The site on ribonuclease P protein component 2 from Candidatus Woesearchaeota posed a problem of shape and charge. Its hydrophobic patch, on helices and neighboring strands, was bordered by lysine, arginine and aspartate, so a binder had to cover nonpolar surface while accommodating a charged rim.

Target sequence: MRVKPILPSLKEKKRYLAYEIIADKRIDAQSAEDVITKTSLDYLGALGYGEAGIQVLKETHDNNRGLIRVGHKHVDRLKAALIFITKIKNQNVIVRSLGVSGVIKKAKEKYLEAK

Starting nanobody (VHH), numbered sequentially along the chain: QVQLVEYGGGSVQAGGYLRLSCVASGSTSGIEAMGWYRQAPGKERELVASIIRDGATLYADSVKGRFTISRDNAKNTVYLQMNSLKPEDTAVYYCAAVDLGPYPRLYWGQGTQVTVSS

All structures and outcomes here came from computational prediction, and none was checked by experiment. Each mutant was built on, and compared with, the best design so far, called the baseline.

V98N/R105Y ranked lower than the starting design. In the binder's CDR3, Val98 had rested on target Ile83 and Phe84, while Arg105 only grazed target Ile94. The mutant could not be placed reliably. Burying a polar amide against hydrocarbon may have been costly, though the two mutations were not separated.

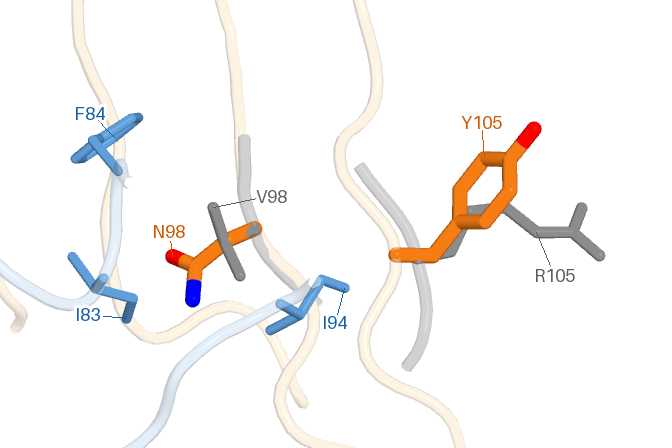
V98N/R105Y overlaid on the earlier pose near Ile83, Phe84 and Ile94, with old side chains in gray, new ones in orange and target residues in blue. In every panel, a dashed line is a polar contact in that particular model; the description keeps to bonds found in a majority of the models.

R105I alone was strongly disfavored by the calculation and left the pose uncertain. The marginal contact between binder Arg105 and target Ile94 did not explain so large a loss.

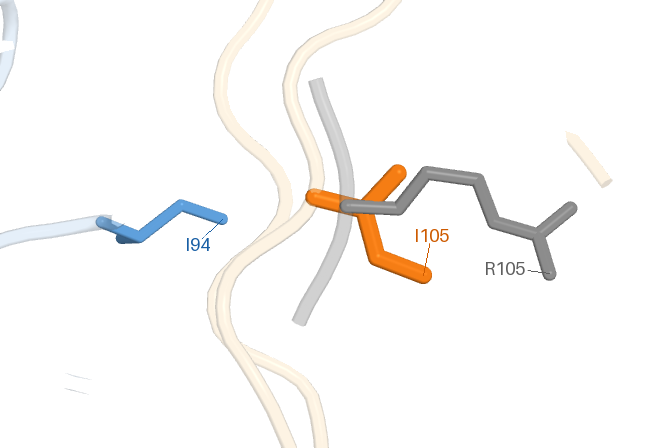
R105I overlaid on the earlier pose beside target Ile94.

With L58Y/L100I, predicted affinity decreased. Binder Leu58 in CDR2 had lain against target Tyr43, Ala80 and Ala81, and Leu100 in CDR3 against target Arg96. No dependable pose emerged. Tyrosine may have been too bulky, or isoleucine's branch near the backbone may have altered the loop.

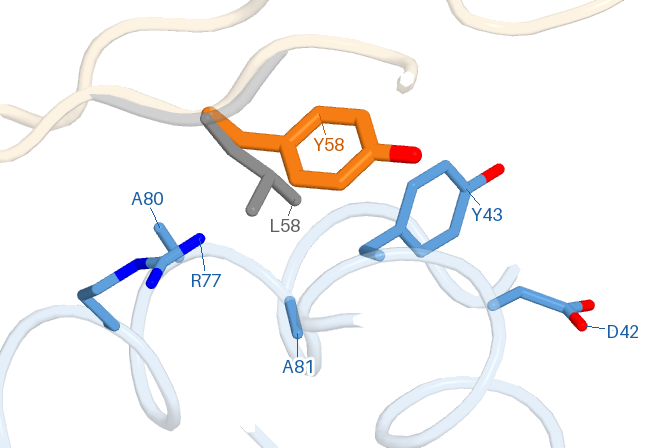
L58Y overlaid on the earlier pose near target Tyr43, Arg77, Ala80 and Ala81.

G35Y/S50I ranked far lower. Binder Gly35 in CDR1 had brushed target Phe84, and Ser50 in CDR2 had packed against it. Enlarging both plausibly filled the space that the ring needed, although the complex was too uncertain to show this.

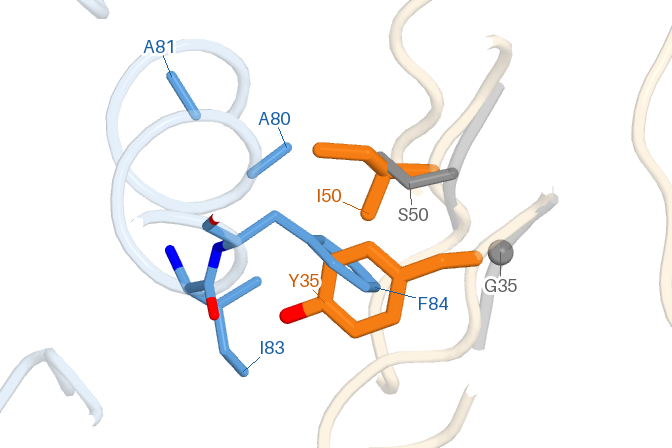
G35Y/S50I overlaid on the earlier pose around target Ala80, Ile83 and Phe84.

For P104D/L106Y, predicted binding was much weaker, with no reliable pose. In CDR3, binder Pro104 had covered target Ile22, and Leu106 had met target Thr86. Aspartate would both relax the loop and bring charge to a nonpolar contact, but the pair did not establish which mutation was responsible.

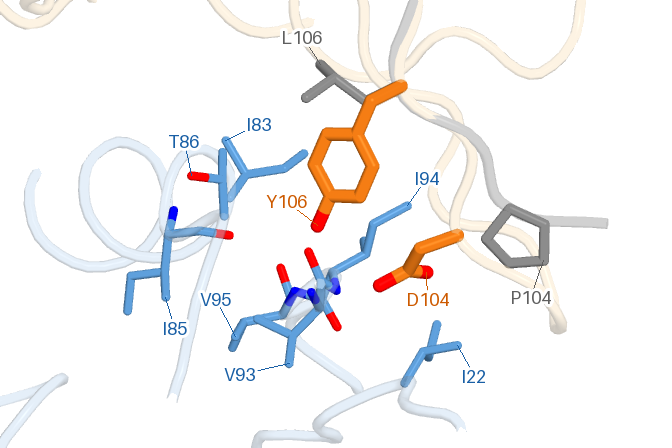
P104D/L106Y overlaid on the earlier pose near target Ile22, Thr86 and Ile94.

L58Y/L100P had a strongly negative predicted effect, and its placement was unresolved. It replaced the same binder leucines as L58Y/L100I, those facing target Tyr43 and Arg96. The larger loss suggested that proline suited position 100 less than isoleucine did, perhaps by restricting the CDR3 backbone.

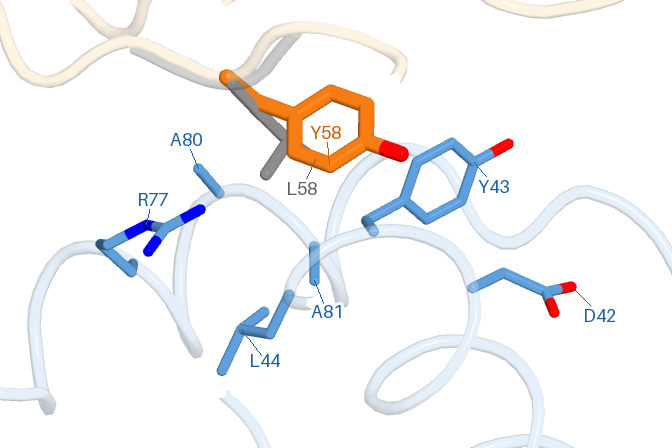
L58Y overlaid on the earlier pose beside target Asp42, Tyr43, Ala80 and Ala81.

S50P/I52L was favored by the calculation and became the baseline. Binder Pro50 kept serine's contact with target Phe84 and added Ala80. Where Ile52 had met only target Ala80, Leu52 also reached Lys79 and Ile83. Elsewhere, binder Val98 gained target Ile94, and binder Lys64 no longer sat close to the like charge of target Arg77. Fuller nonpolar coverage of the helix probably helped, though neither mutation was tested alone.

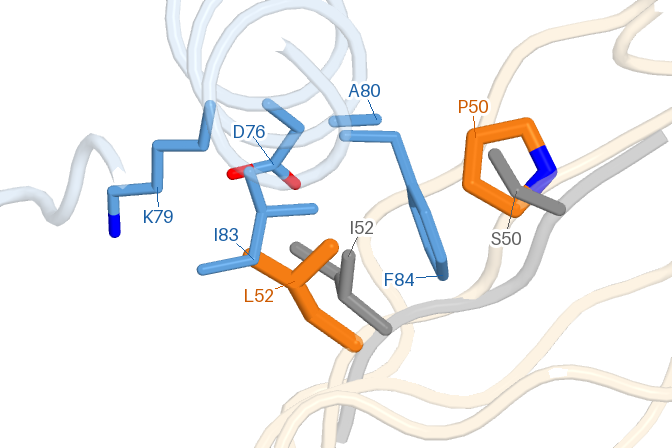
S50P/I52L against target Lys79, Ala80, Ile83 and Phe84.

A33L sharply decreased predicted affinity. Binder Ala33 in CDR1 had fitted against target Ile83 and Phe84, whereas the leucine mutant found no convincing pose. There was probably room for little more than a methyl group.

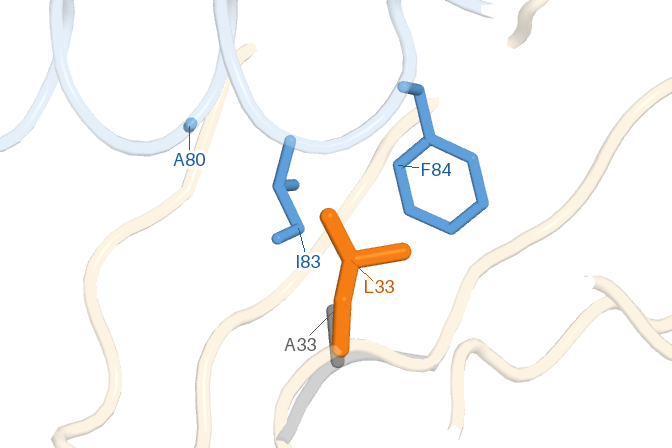
A33L overlaid on the earlier pose near target Ala80, Ile83 and Phe84.

P104R ranked far below the baseline and could not be positioned with confidence. A compact ring on target Ile22 had given way to a long, charged chain, presumably a poor replacement in both packing and loop rigidity.

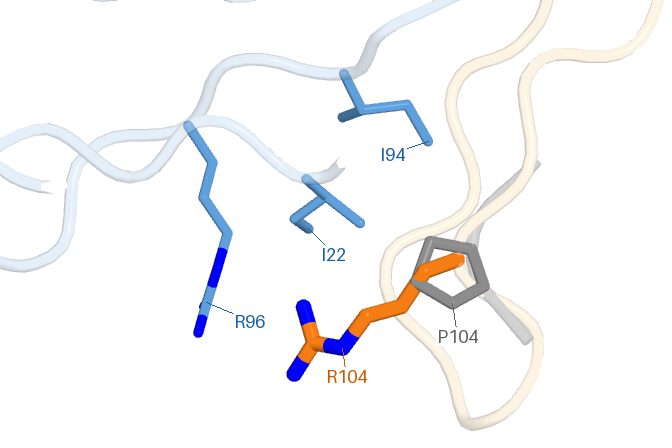
P104R near target Ile22, Ile94 and Arg96.

V98L made predicted binding much weaker. Binder Val98 had touched target Ile83, Phe84 and Ile94, and leucine kept the isoleucines but lost Phe84. Since both side chains are hydrophobic, the position apparently depended on valine's size and shape.

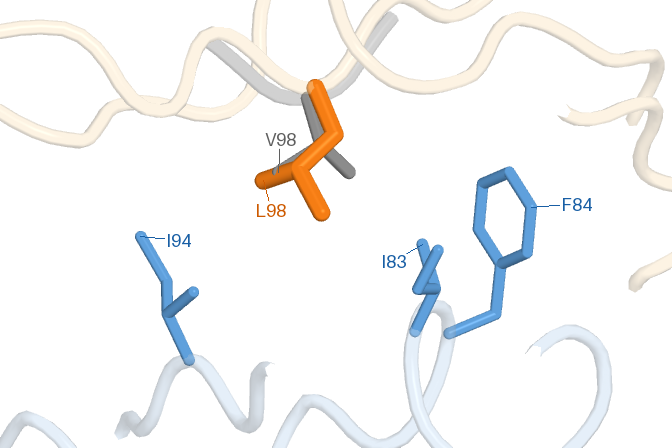
V98L beside target Ile83, Phe84 and Ile94.

The calculation strongly disfavored L100K/R105F, giving no trustworthy pose. Replacing binder Leu100 with lysine risked repulsion from its partner, target Arg96. However, the mutant also lacked Arg105, which had skimmed target Ile94 and whose replacement had already been costly, so either mutation could have accounted for the result.

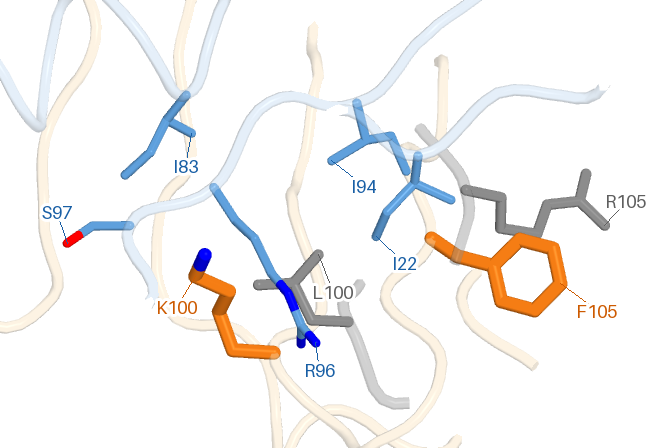
L100K/R105F near target Ile22, Ile94 and Arg96.

The predicted effect of P104I was strongly negative, and the pose was again uncertain. Isoleucine offered target Ile22 a nonpolar partner, as proline had, so the loss pointed to the ring's shape or its hold on the CDR3 backbone.

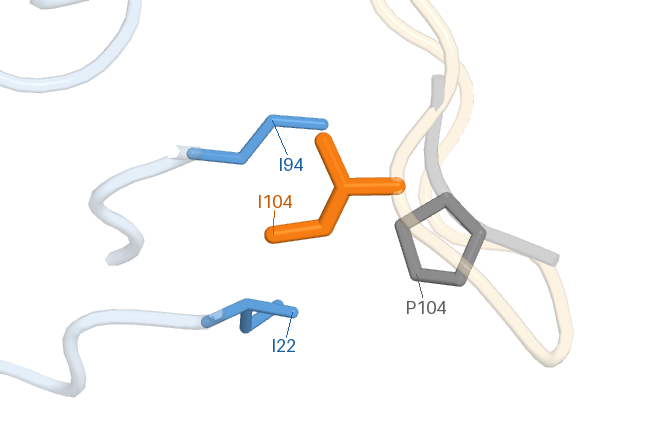
P104I overlaid on the earlier pose beside target Ile22 and Ile94.

A56K ranked much lower. Binder Ala56 in CDR2 had sat against target Asp76. Lysine might in principle have paired with that carboxylate, but no reliable complex was predicted. Crowding or repulsion from nearby target Lys79 may have outweighed any attraction.

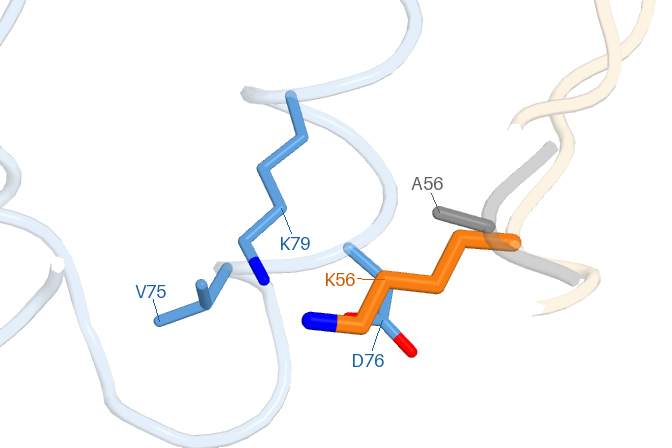
A56K overlaid on the earlier pose near target Val75, Asp76 and Lys79.

With P104Y, predicted affinity fell steeply and the placement was doubtful. An aromatic ring did not replace the binder proline's contact with target Ile22 any more successfully than arginine or isoleucine had, consistent with a structural role for proline.

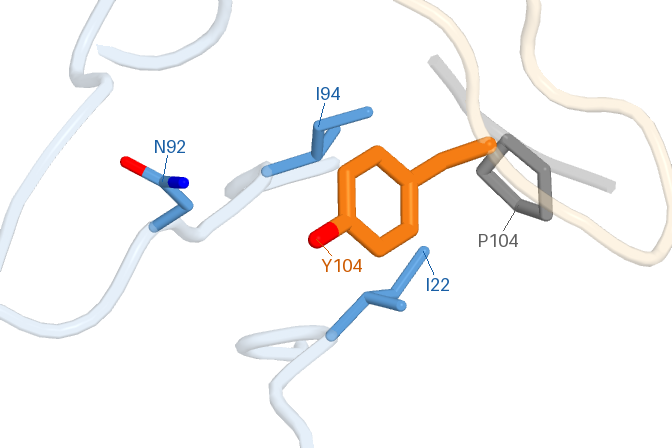
P104Y overlaid on the earlier pose near target Ile22, Asn92 and Ile94.

L58A increased predicted affinity and was carried forward. Binder Leu58 had been contacting target Tyr43 and Ala81. Alanine touched target Arg77 instead, while binder framework residue Ala60 came against Tyr43. Trimming the side chain may have let the surfaces settle closer, which also fitted the lower ranking of both Tyr58 mutants.

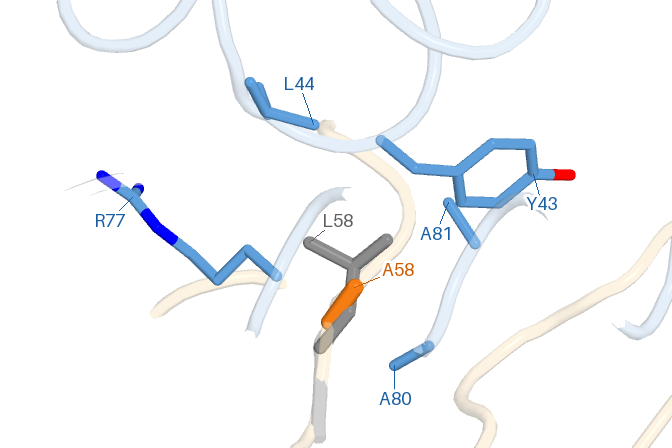
L58A among target Tyr43, Arg77, Ala80 and Ala81.

D54Y/L106Y left predicted binding about unchanged, so the baseline stayed. Binder Asp54 in CDR2 had formed a salt bridge with target Lys79, whereas Tyr54 made no lasting contact. Tyr106 kept leucine's packing on target Phe84, added Thr86 and Ile94, and hydrogen-bonded to the backbone of Ile83 and Ile85. Binder Asp61 also gained a backbone-to-backbone hydrogen bond with target Asp42. These gains may have offset the lost ion pair.

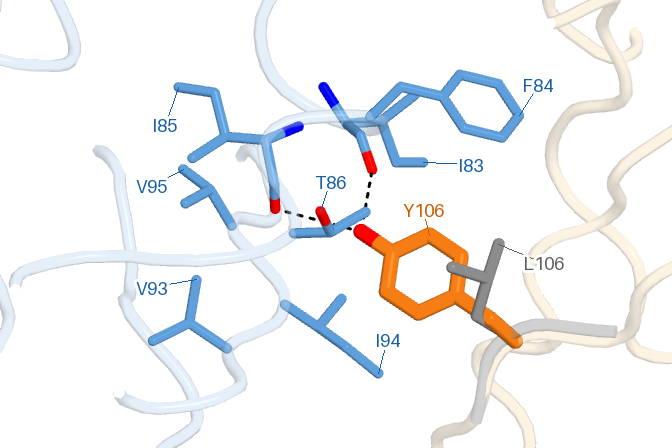
L106Y near target Ile83, Phe84, Ile85, Thr86 and Ile94.

P50D/L106D was heavily disfavored by the calculation and had no dependable pose. Binder Pro50 and Leu106 had both lain against target Phe84, with Pro50 also on Ala80. Carboxylates there would probably have had to shed water without finding a compensating partner.

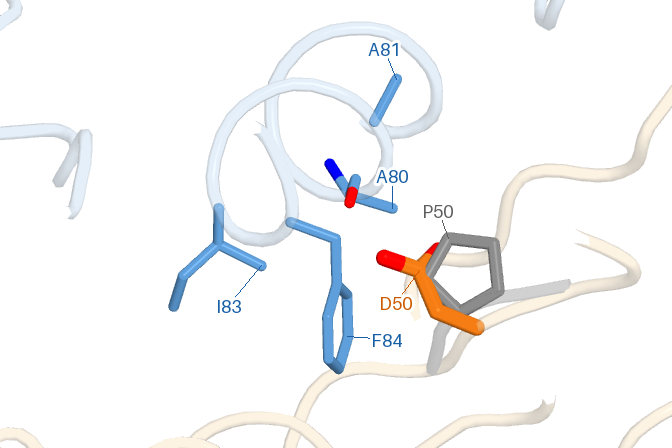
P50D/L106D overlaid on the earlier pose, showing position 50 near target Ala80, Ile83 and Phe84.

A33G/T57D ranked higher and became the baseline. Binder Gly33 only brushed target Ile83 and Phe84, where alanine had packed, while binder Ala96 gained contact with Phe84. Asp57 in CDR2, like threonine before it, merely grazed target Arg77 and Ala80. Extra room for Phe84 or longer-range attraction to Arg77 could have helped, but the contacts did not settle which.

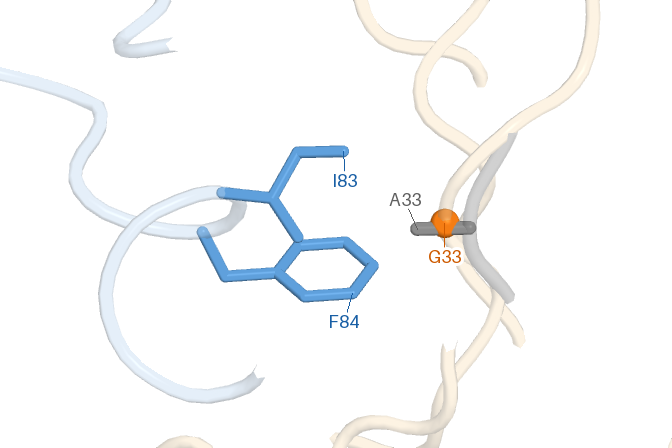
A33G beside target Ile83 and Phe84.

The best design overall carried A33G/S50P/I52L/T57D/L58A. It ranked far higher than the start and had a confidently predicted interface.

Final sequence: QVQLVEYGGGSVQAGGYLRLSCVASGSTSGIEGMGWYRQAPGKERELVAPILRDGADAYADSVKGRFTISRDNAKNTVYLQMNSLKPEDTAVYYCAAVDLGPYPRLYWGQGTQVTVSS

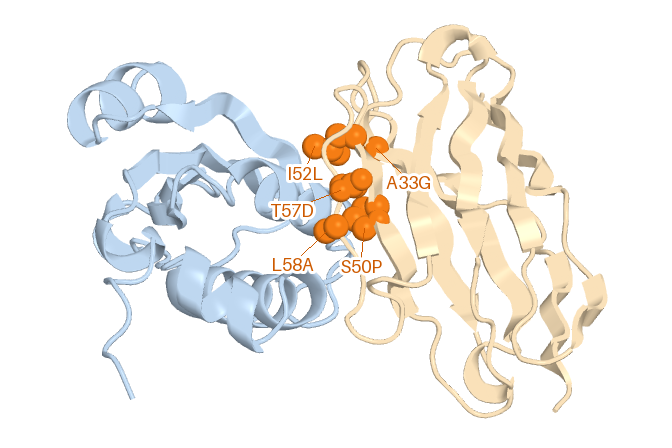
The final complex, with the target in pale blue, the binder in pale orange and side chains that differ from the start as orange spheres.

The predictions favored a close, largely nonpolar fit around target Ala80, Ile83 and Phe84. Binder Tyr37, Leu47, Pro50, Ala96, Val98 and Leu106 surrounded Phe84, with Tyr37 also hydrogen-bonding to its backbone, and Leu52 spanned Lys79, Ala80 and Ile83. On one flank, binder Leu47 and Ala60 met target Tyr43. On the other, binder Pro104 covered target Ile22 and Leu100 lay on Arg96. At the rim, binder Asp54 paired with target Lys79, although like charges remained close between Asp54 and target Asp76, and between binder Lys64 and target Arg77.

On the binder, the calculation preferred small residues at 33, 56 and 58, valine at 98, proline at 104 and, for reasons the contacts left unclear, arginine at 105. Pro50 with Leu52 and Gly33 with Asp57 were supported as pairs, and tyrosine at 106 appeared tolerable alongside Pro104. The predictions argued against added bulk at 33, 35, 56, 58 or 98, charged or polar replacements facing Ile83 and Phe84, and replacing Pro104, although several of these warnings rested only on double mutants.